Mutating a nanobody against a CdiI immunity protein

The target is a CdiI immunity protein domain-containing protein, possibly just one domain of it: MTNKEIETLDLFIYRTSMWINPIDKNTITSFIHGFEAGTDKKSFTSLLKDYLESEHNINGSNQGWPNQVLLYAQKNELSWSNAFLELGITIISKLKTVANNELS

The starting binder is a 118-residue nanobody: QVQLQESGGGLVQPGGSLRLSCAASGSSLKILEIGWYRQVPGKERELVATIREDGSAMFADSARGRFTISRGNAKNTVYLQMNNLKPEDTAVYYCWSLWLRGTFYSTWGQGTQVTVSS

Predicted structure:
Amino acid sequence: MTNKEIETLDLFIYRTSMWINPIDKNTITSFIHGFEAGTDKKSFTSLLKDYLESEHNINGSNQGWPNQVLLYAQKNELSWSNAFLELGITIISKLKTVANNELS
Amino acid sequence: QVQLQESGGGLVQPGGSLRLSCAASGSSLKILEIGWYRQVPGKERELVATIREDGSAMFADSARGRFTISRGNAKNTVYLQMNNLKPEDTAVYYCWSLWLRGTFYSTWGQGTQVTVSS
Repeated sequence: MTNKEIETLDLFIYRTSMWINPIDKNTITSFIHGFEAGTDKKSFTSLLKDYLESEHNINGSNQGWPNQVLLYAQKNELSWSNAFLELGITIISKLKTVANNELS
Repeated sequence: QVQLQESGGGLVQPGGSLRLSCAASGSSLKILEIGWYRQVPGKERELVATIREDGSAMFADSARGRFTISRGNAKNTVYLQMNNLKPEDTAVYYCWSLWLRGTFYSTWGQGTQVTVSS
């Protein structure tokens, strides 16, 4: 992802109400899918899926990443939208850290 | 493992103030983000505020303008200053942290009760 794309997603996660209304599973999912339709790679959702599979044992299914977020939300007693925000913080941090080579 | 210990909860009247502390401890780790969620019995946990390594902070709309978050550099401690407290702020407040040791981990504290009642 470009630095501008990372900054845009970070702002979306940080100030979600500035971008969408209402804030729920459907509006968030639509925003992310629309954003990634304009990019060559689906880097955000790919990292999200991989993170949930490897670190939380929440595997991808035919229902895709929104269902993985639902399972994470249930496990942690979060609403879907708050689970997405927590996970979004994590994925943005991973994207920034990979760019800075802090995981090597 | 990061371990999180909350303190500073209690009973306060509407309009009052409380200061929550969260102390993070563990070996050979980097704390990327730390802050608070809260949970009213029978409801899901919701974001209150978090702060990053660079000092930038995120606030839920309900907390913006009334709460401040700060980080004590020497002890991996985070403080939530809550002012002008309202009955709807009554909840268990959980510390949450994202941290790095080879890979990314998240950790929850055990919670501290805040009660705002006249």

The site is mostly helical. The nanobody's CDR3 lies against target Glu86, Ile89, Thr90, Ser93, Lys94 and Thr97, its CDR2 meets target Asp10 and Tyr14, and its framework covers the target loop from Glu77 to Ser79.

All structures and binding changes here come from computer prediction, with nothing measured in the lab. Numbering runs sequentially along each chain, without an antibody scheme. Every mutation is in the nanobody, and each mutant is compared with the parent sequence, the best design up to that point.

Q: Tell me if lysine 30 to aspartate, arginine 52 to aspartate and alanine 57 to valine compromise predicted binding.

A: Yes, severely, and no reliable complex emerges. In the parent, Lys30 in CDR1 has no lasting contact, Ala57 in CDR2 grazes target Tyr14, and Arg52 forms a salt bridge with target Asp10. Aspartate would turn that attraction into repulsion, a plausible cause among three simultaneous changes.

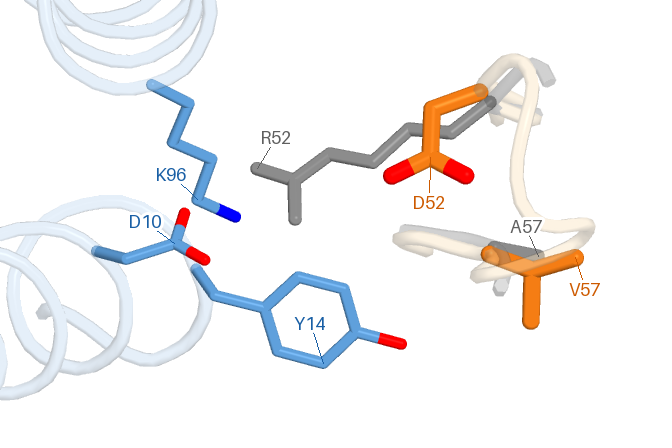
Arginine 52 to aspartate and alanine 57 to valine, overlaid on the parent pose, with old side chains gray, new ones orange, and target Asp10, Tyr14 and Lys96 blue. The close-ups each come from a single predicted structure, whose polar contacts are dashed; only those that persist from model to model count as bonds in the text.

Q: Could arginine 52 to leucine, leucine 98 to aspartate and serine 106 to aspartate weaken the modelled interaction?

A: Yes, it likely weakens greatly, leaving no dependable pose. Leucine cannot pair with target Asp10. In CDR3, one aspartate replaces a leucine resting on target Ile89 and Thr90, and the other adds negative charge near target Glu86. Any of these could hurt.

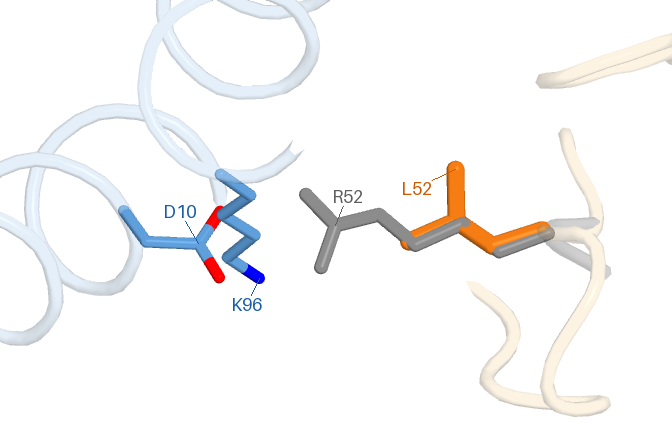
Arginine 52 to leucine on the parent pose, with target Asp10 and Lys96.

Q: Is the mutant with lysine 30 to histidine and leucine 98 to tyrosine a weaker or stronger partner?

A: Much weaker, the prediction suggests, and its placement is uncertain. Since Lys30 has no regular partner, suspicion falls on the bulky tyrosine, which may not fit where leucine meets target Ile89 and Thr90.

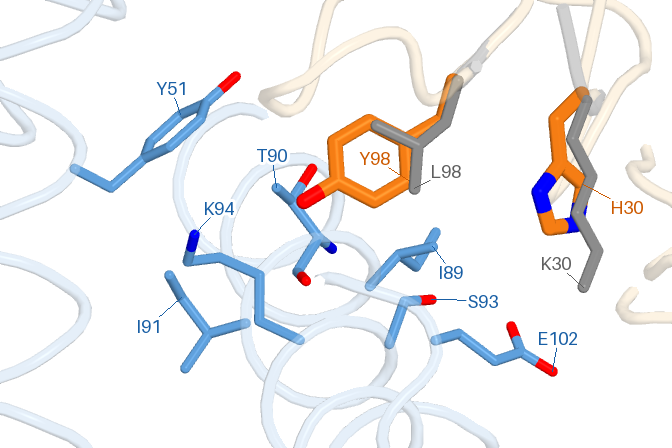
Leucine 98 to tyrosine and lysine 30 to histidine on the parent pose, with target residues including Ile89, Thr90 and Ser93.

Q: What happens to binding if we go with leucine 98 to methionine?

A: Predicted binding gets far weaker, with no convincing docked arrangement. Methionine is hydrophobic and similar in size, but unbranched and more flexible. The surface at target Ile89 and Thr90 therefore seems to need leucine's shape as well as its nonpolar character.

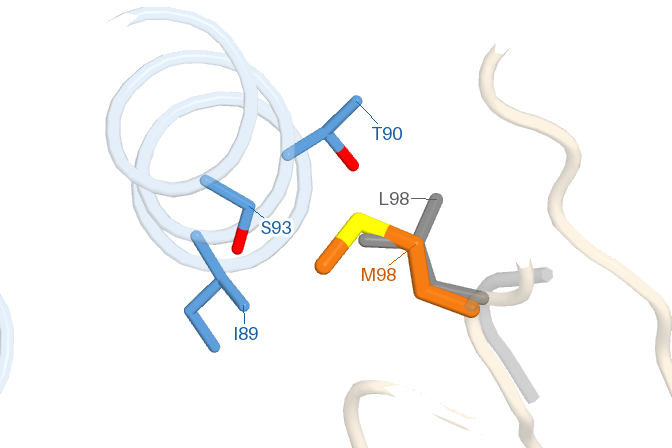
Leucine 98 to methionine, with target Ile89, Thr90 and Ser93.

Q: Assess whether arginine 52 to threonine, leucine 98 to phenylalanine and serine 106 to asparagine damage binding.

A: They do; computed binding suffers badly and the pose is unresolved. Threonine cannot make the salt bridge to target Asp10, and a rigid ring replaces the sensitive Leu98. Ser106 only skims target Tyr72 and Glu86, so it probably has less to lose.

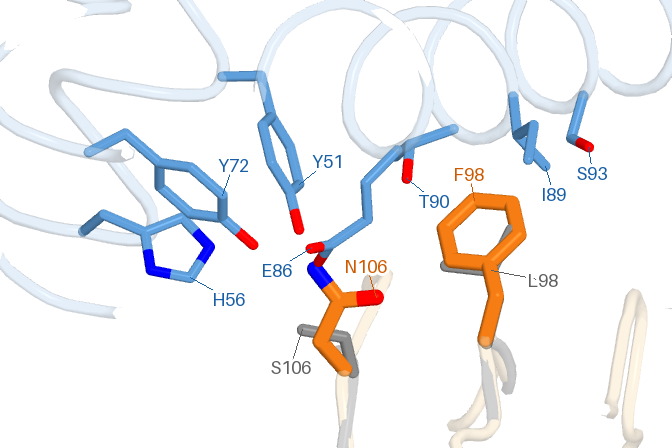
Leucine 98 to phenylalanine and serine 106 to asparagine on the parent pose, with target residues including Tyr72, Glu86, Ile89 and Thr90.

Q: What's the binding outcome of arginine 52 to glutamine and glycine 102 to valine?

A: A large predicted reduction, without a trustworthy complex. Glutamine can hydrogen-bond but offers target Asp10 no charge. Gly102 makes no lasting contact, yet valine could restrict how CDR3 bends, so the loss of arginine is not isolated.

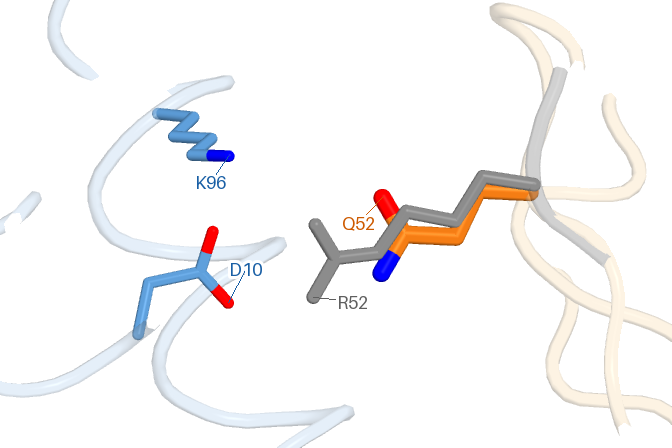
Arginine 52 to glutamine on the parent pose, with target Asp10 and Lys96.

Q: Tell me if leucine 98 to asparagine compromises predicted binding.

A: Yes, heavily; the nanobody can no longer be placed with confidence. Asparagine roughly keeps leucine's branched outline, but presents a polar amide to target Ile89 and Thr90. Alongside the methionine result, this suggests that both shape and hydrophobicity matter.

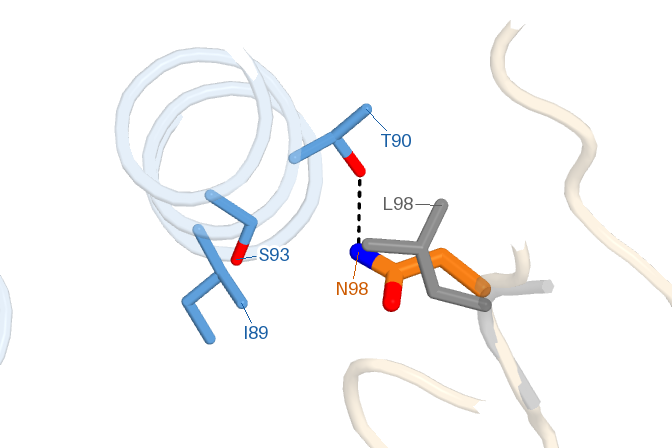
Leucine 98 to asparagine, with target Ile89, Thr90 and Ser93.

Q: Could phenylalanine 104 to tryptophan weaken the modelled interaction?

A: Yes, it likely weakens sharply, and no clear pose survives. Phe104 in CDR3 lies against target Ser93, Lys94 and Thr97. Tryptophan is also aromatic, but its larger double ring may fit that stretch of helix poorly.

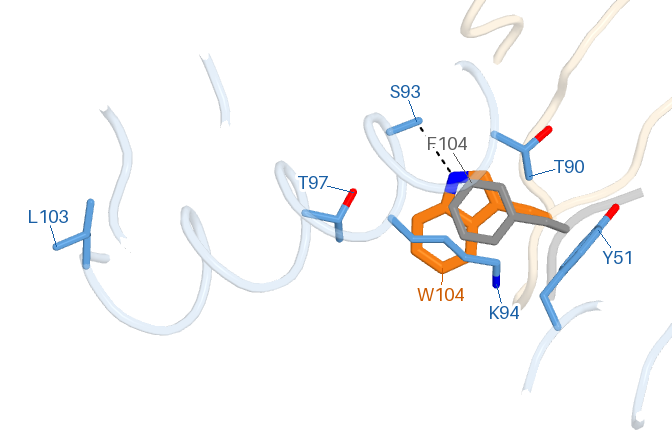
Phenylalanine 104 to tryptophan, with target residues including Ser93, Lys94 and Thr97.

Q: Is the tyrosine 105 to arginine mutant a weaker or stronger partner?

A: Stronger, the prediction suggests, so it becomes the parent sequence. Neither side chain holds a consistent target contact from this CDR3 position, although the nanobody's Trp96 now also rests on target Ile89. A shift in the loop or longer-range attraction to target Glu55 might help, but the contacts do not settle it.

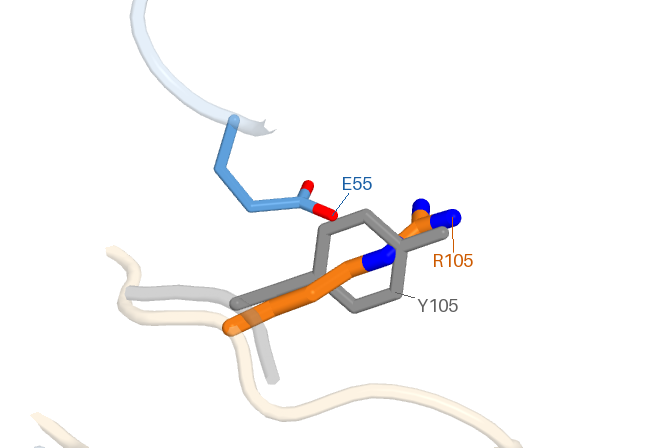
Tyrosine 105 to arginine, with target Glu55.

Q: What happens to binding if we go with arginine 52 to methionine, tryptophan 96 to asparagine and phenylalanine 104 to serine?

A: Predicted binding gets much weaker, and the docking is unreliable. In this parent, Arg52 pairs with target Asp10 and also hydrogen-bonds to and leans on target Tyr14. Trp96 hydrogen-bonds to target Glu86 and covers target Ile89. Removing that charge and ring, along with the ring of Phe104, probably strips away too much at once.

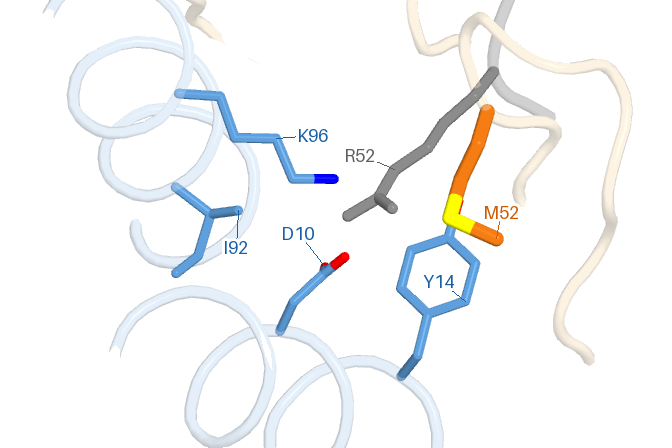
Arginine 52 to methionine on the parent pose, with target Asp10, Tyr14, Ile92 and Lys96.

Q: Assess whether glutamate 33 to aspartate, arginine 52 to glycine and serine 106 to arginine damage binding.

A: They do; computed binding falls steeply, with no credible pose. Glu33 in CDR1 hydrogen-bonds to target Tyr14 and touches target Ile89, which a shorter aspartate may not reach. Glycine discards the Arg52 side chain, while Arg106 might crowd target Tyr51, Tyr72 and Glu86.

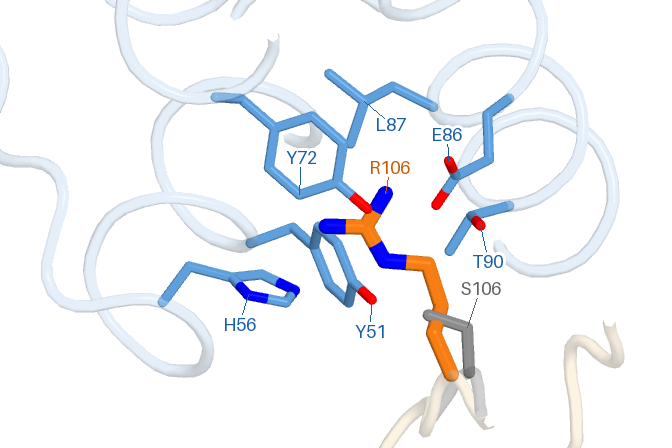
Serine 106 to arginine on the parent pose, with target residues including Tyr51, Tyr72 and Glu86.

Q: What's the binding outcome of arginine 52 to glycine and serine 56 to alanine?

A: A major predicted reduction, with the complex left undefined. Ser56 in CDR2 only brushes target Tyr14, and alanine is a small change. Losing arginine's hold on target Asp10 and Tyr14 is the likelier cause.

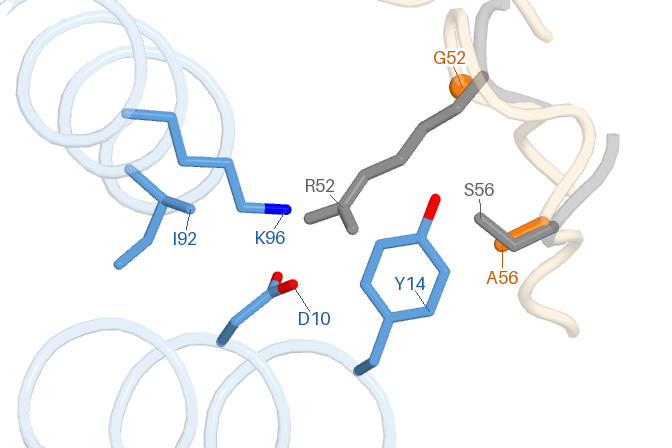
Arginine 52 to glycine and serine 56 to alanine on the parent pose, with target Asp10, Tyr14, Ile92 and Lys96.

Q: Tell me if arginine 52 to lysine, leucine 98 to isoleucine and phenylalanine 104 to tryptophan compromise predicted binding.

A: Yes, drastically, and no pose stands out. Lysine keeps a positive charge for target Asp10, and isoleucine stays hydrophobic for target Ile89. However, Trp104 is very costly alone in the starting design, so this mutant says little about the other two mutations.

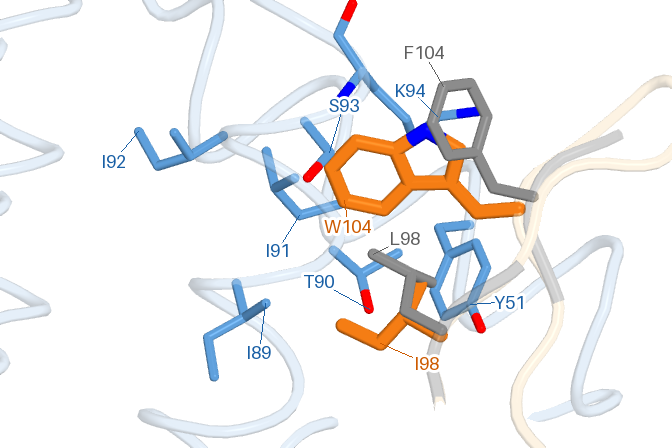
Phenylalanine 104 to tryptophan and leucine 98 to isoleucine on the parent pose, with target residues including Ile89, Thr90, Ser93 and Lys94.

Q: Could leucine 32 to isoleucine, methionine 58 to glutamate and phenylalanine 104 to aspartate weaken the modelled interaction?

A: Yes, it likely weakens, and the nanobody docks differently. Position 32 in CDR1 goes from grazing target Ser93 to resting on target Ile89. Position 58 in CDR2 trades packing against target Tyr14 and Ile89 for a salt bridge with target Arg15. Asp104 keeps none of phenylalanine's contacts. The new charge pair apparently cannot repay the lost packing.

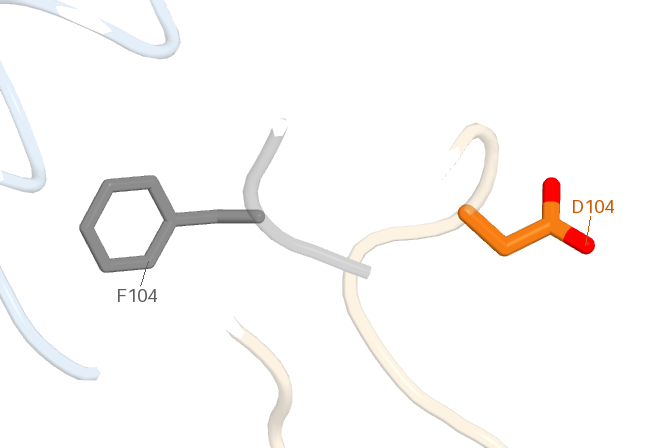
Phenylalanine 104 to aspartate, with the parent laid onto the new pose and no target residue near enough to draw.

Q: Is the mutant with serine 56 to tyrosine, leucine 98 to isoleucine and phenylalanine 104 to methionine a weaker or stronger partner?

A: Far weaker, by prediction, with no settled position on the target. Tyrosine adds bulk beside target Tyr14, isoleucine shifts the branch point facing target Ile89, and methionine removes the ring beside target Lys94. Preserving hydrophobicity in CDR3 does not secure this combination.

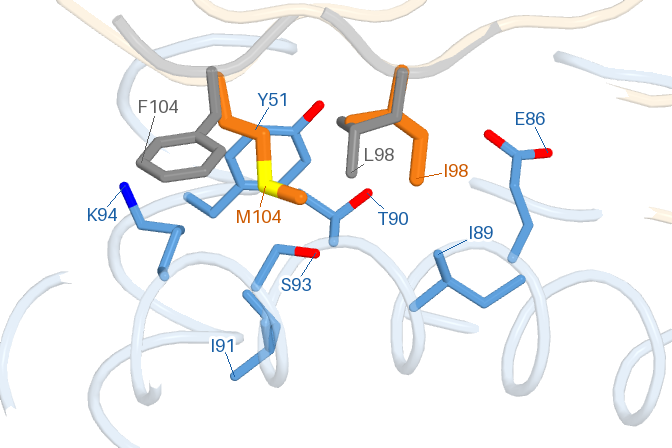
Phenylalanine 104 to methionine and leucine 98 to isoleucine on the parent pose, with target residues including Ile89, Thr90, Ser93 and Lys94.

Q: What happens to binding if we go with glutamate 33 to asparagine and alanine 57 to serine?

A: Predicted binding improves, and both mutations enter the parent sequence. Asn33 still touches target Ile89 but lacks glutamate's hydrogen bond to target Tyr14. Ser57, like alanine, just skims that tyrosine. Removing a charge beside the nonpolar isoleucine may help, though neither mutation is tested alone.

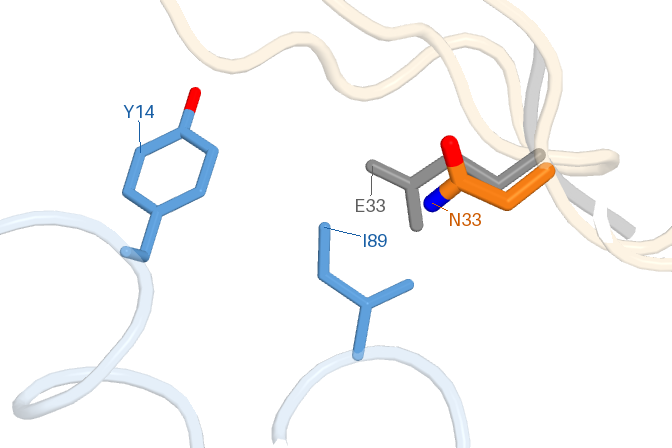
Glutamate 33 to asparagine, with target Tyr14 and Ile89.

Q: Assess whether arginine 105 to lysine and serine 106 to glutamate damage binding.

A: They don't; computed binding is about level, and the parent is kept. Lys105 loses arginine's faint contact with target Tyr51 and Glu55, while Glu106 still brushes target Tyr51 and His56. Elsewhere, nanobody Asn33 gains a hydrogen bond to target Ser93, and Glu44 to target Ser79 and Asn82. Lost packing on target Glu77, Leu78 and Ile89 may offset these.

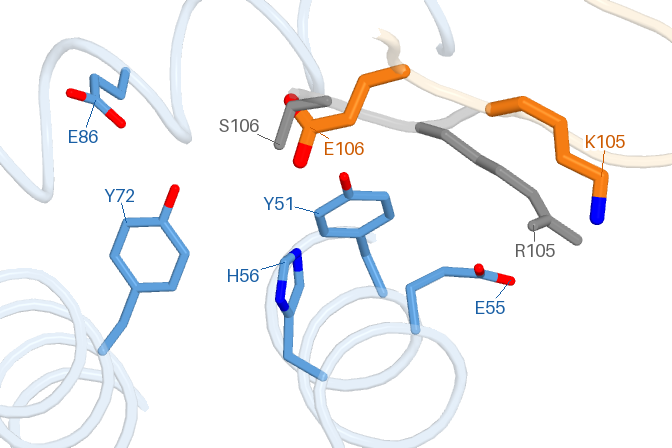
Serine 106 to glutamate and arginine 105 to lysine, with target Tyr51, Glu55, His56, Tyr72 and Glu86.

Q: What's the binding outcome of phenylalanine 104 to arginine and serine 106 to threonine?

A: A large predicted reduction. Arg104 lies along target Thr90, Ser93 and Lys94 and adds hydrogen bonds to target Ser93 and Thr97, while Thr106, like serine, makes only glancing contacts. The contacts alone do not explain the drop, but replacing a ring with a positive charge beside target Lys94 may be costly.

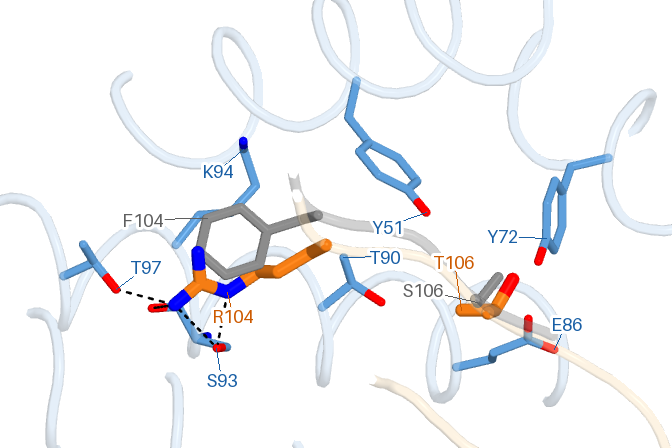
Phenylalanine 104 to arginine and serine 106 to threonine, with target residues including Thr90, Ser93, Lys94 and Thr97.

Q: Tell me if leucine 32 to phenylalanine, methionine 58 to leucine and serine 106 to histidine compromise predicted binding.

A: They don't; they strengthen it in the model, and all three are kept. Phe32 rests on target Ser93, which leucine only grazes. Leu58 retains target Tyr14 but gives up methionine's reach to target Ile13, Leu85 and Ile89, and His106 stays peripheral. Nanobody Thr103 now meets target Glu55, and backbone hydrogen bonds link Ser57 to target Arg15 and Phe104 to target Tyr51. Meanwhile, Trp96 leaves target Ile89, Phe104 leaves target Thr97, and Trp108 leaves target Leu78. The gain may reflect this overall resettling, and no single mutation can be credited.

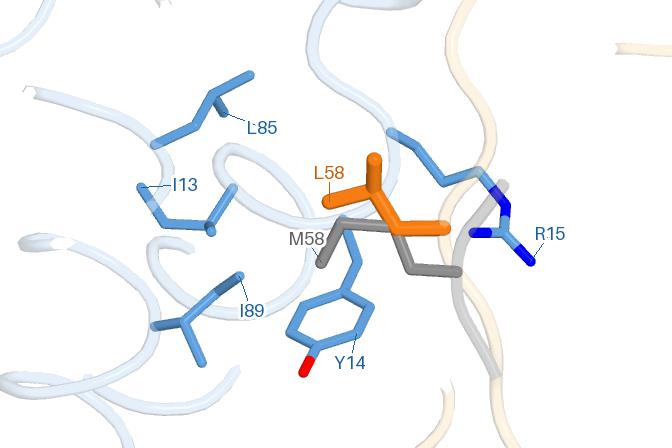
Methionine 58 to leucine, with target Ile13, Tyr14, Arg15, Leu85 and Ile89.

This mutant is the best design overall: QVQLQESGGGLVQPGGSLRLSCAASGSSLKIFNIGWYRQVPGKERELVATIREDGSSLFADSARGRFTISRGNAKNTVYLQMNNLKPEDTAVYYCWSLWLRGTFRHTWGQGTQVTVSS

It carries Phe32, Asn33, Ser57, Leu58, Arg105 and His106. Its predicted binding is far better than the starting design's, although confidence in the modelled interface is only moderate.

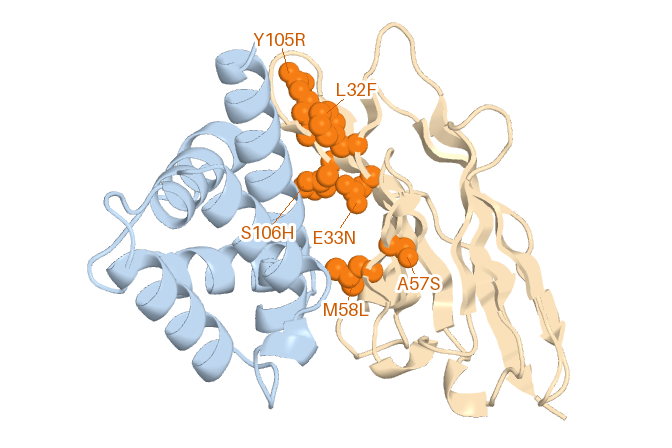
The final complex, with the target pale blue, the nanobody pale orange, and side chains that differ from the start as orange spheres.

The predictions favor a closely fitted CDR3, with leucine at 98 against target Ile89 and Thr90, and phenylalanine at 104 against target Thr90, Ser93 and Lys94. They also favor keeping Arg52 for target Asp10 and Tyr14, and Trp96 for target Glu86, although neither is ever changed alone. The framework, unmutated throughout, holds target Glu77 to Ser79 and Asn82 through Tyr37, Glu44, Arg45 and Leu47.

Predicted gains come from around that core. Arginine at 105 helps by itself. In combination, the predictions favor an aromatic ring at 32, a neutral amide at 33 (hydrogen-bonded to target Tyr14 in the final model), serine at 57, leucine at 58 and histidine at 106. They argue against reshaping or adding polarity to position 98, enlarging or charging position 104, removing the charge at 52, and trading fitted packing for extra hydrogen bonds or salt bridges.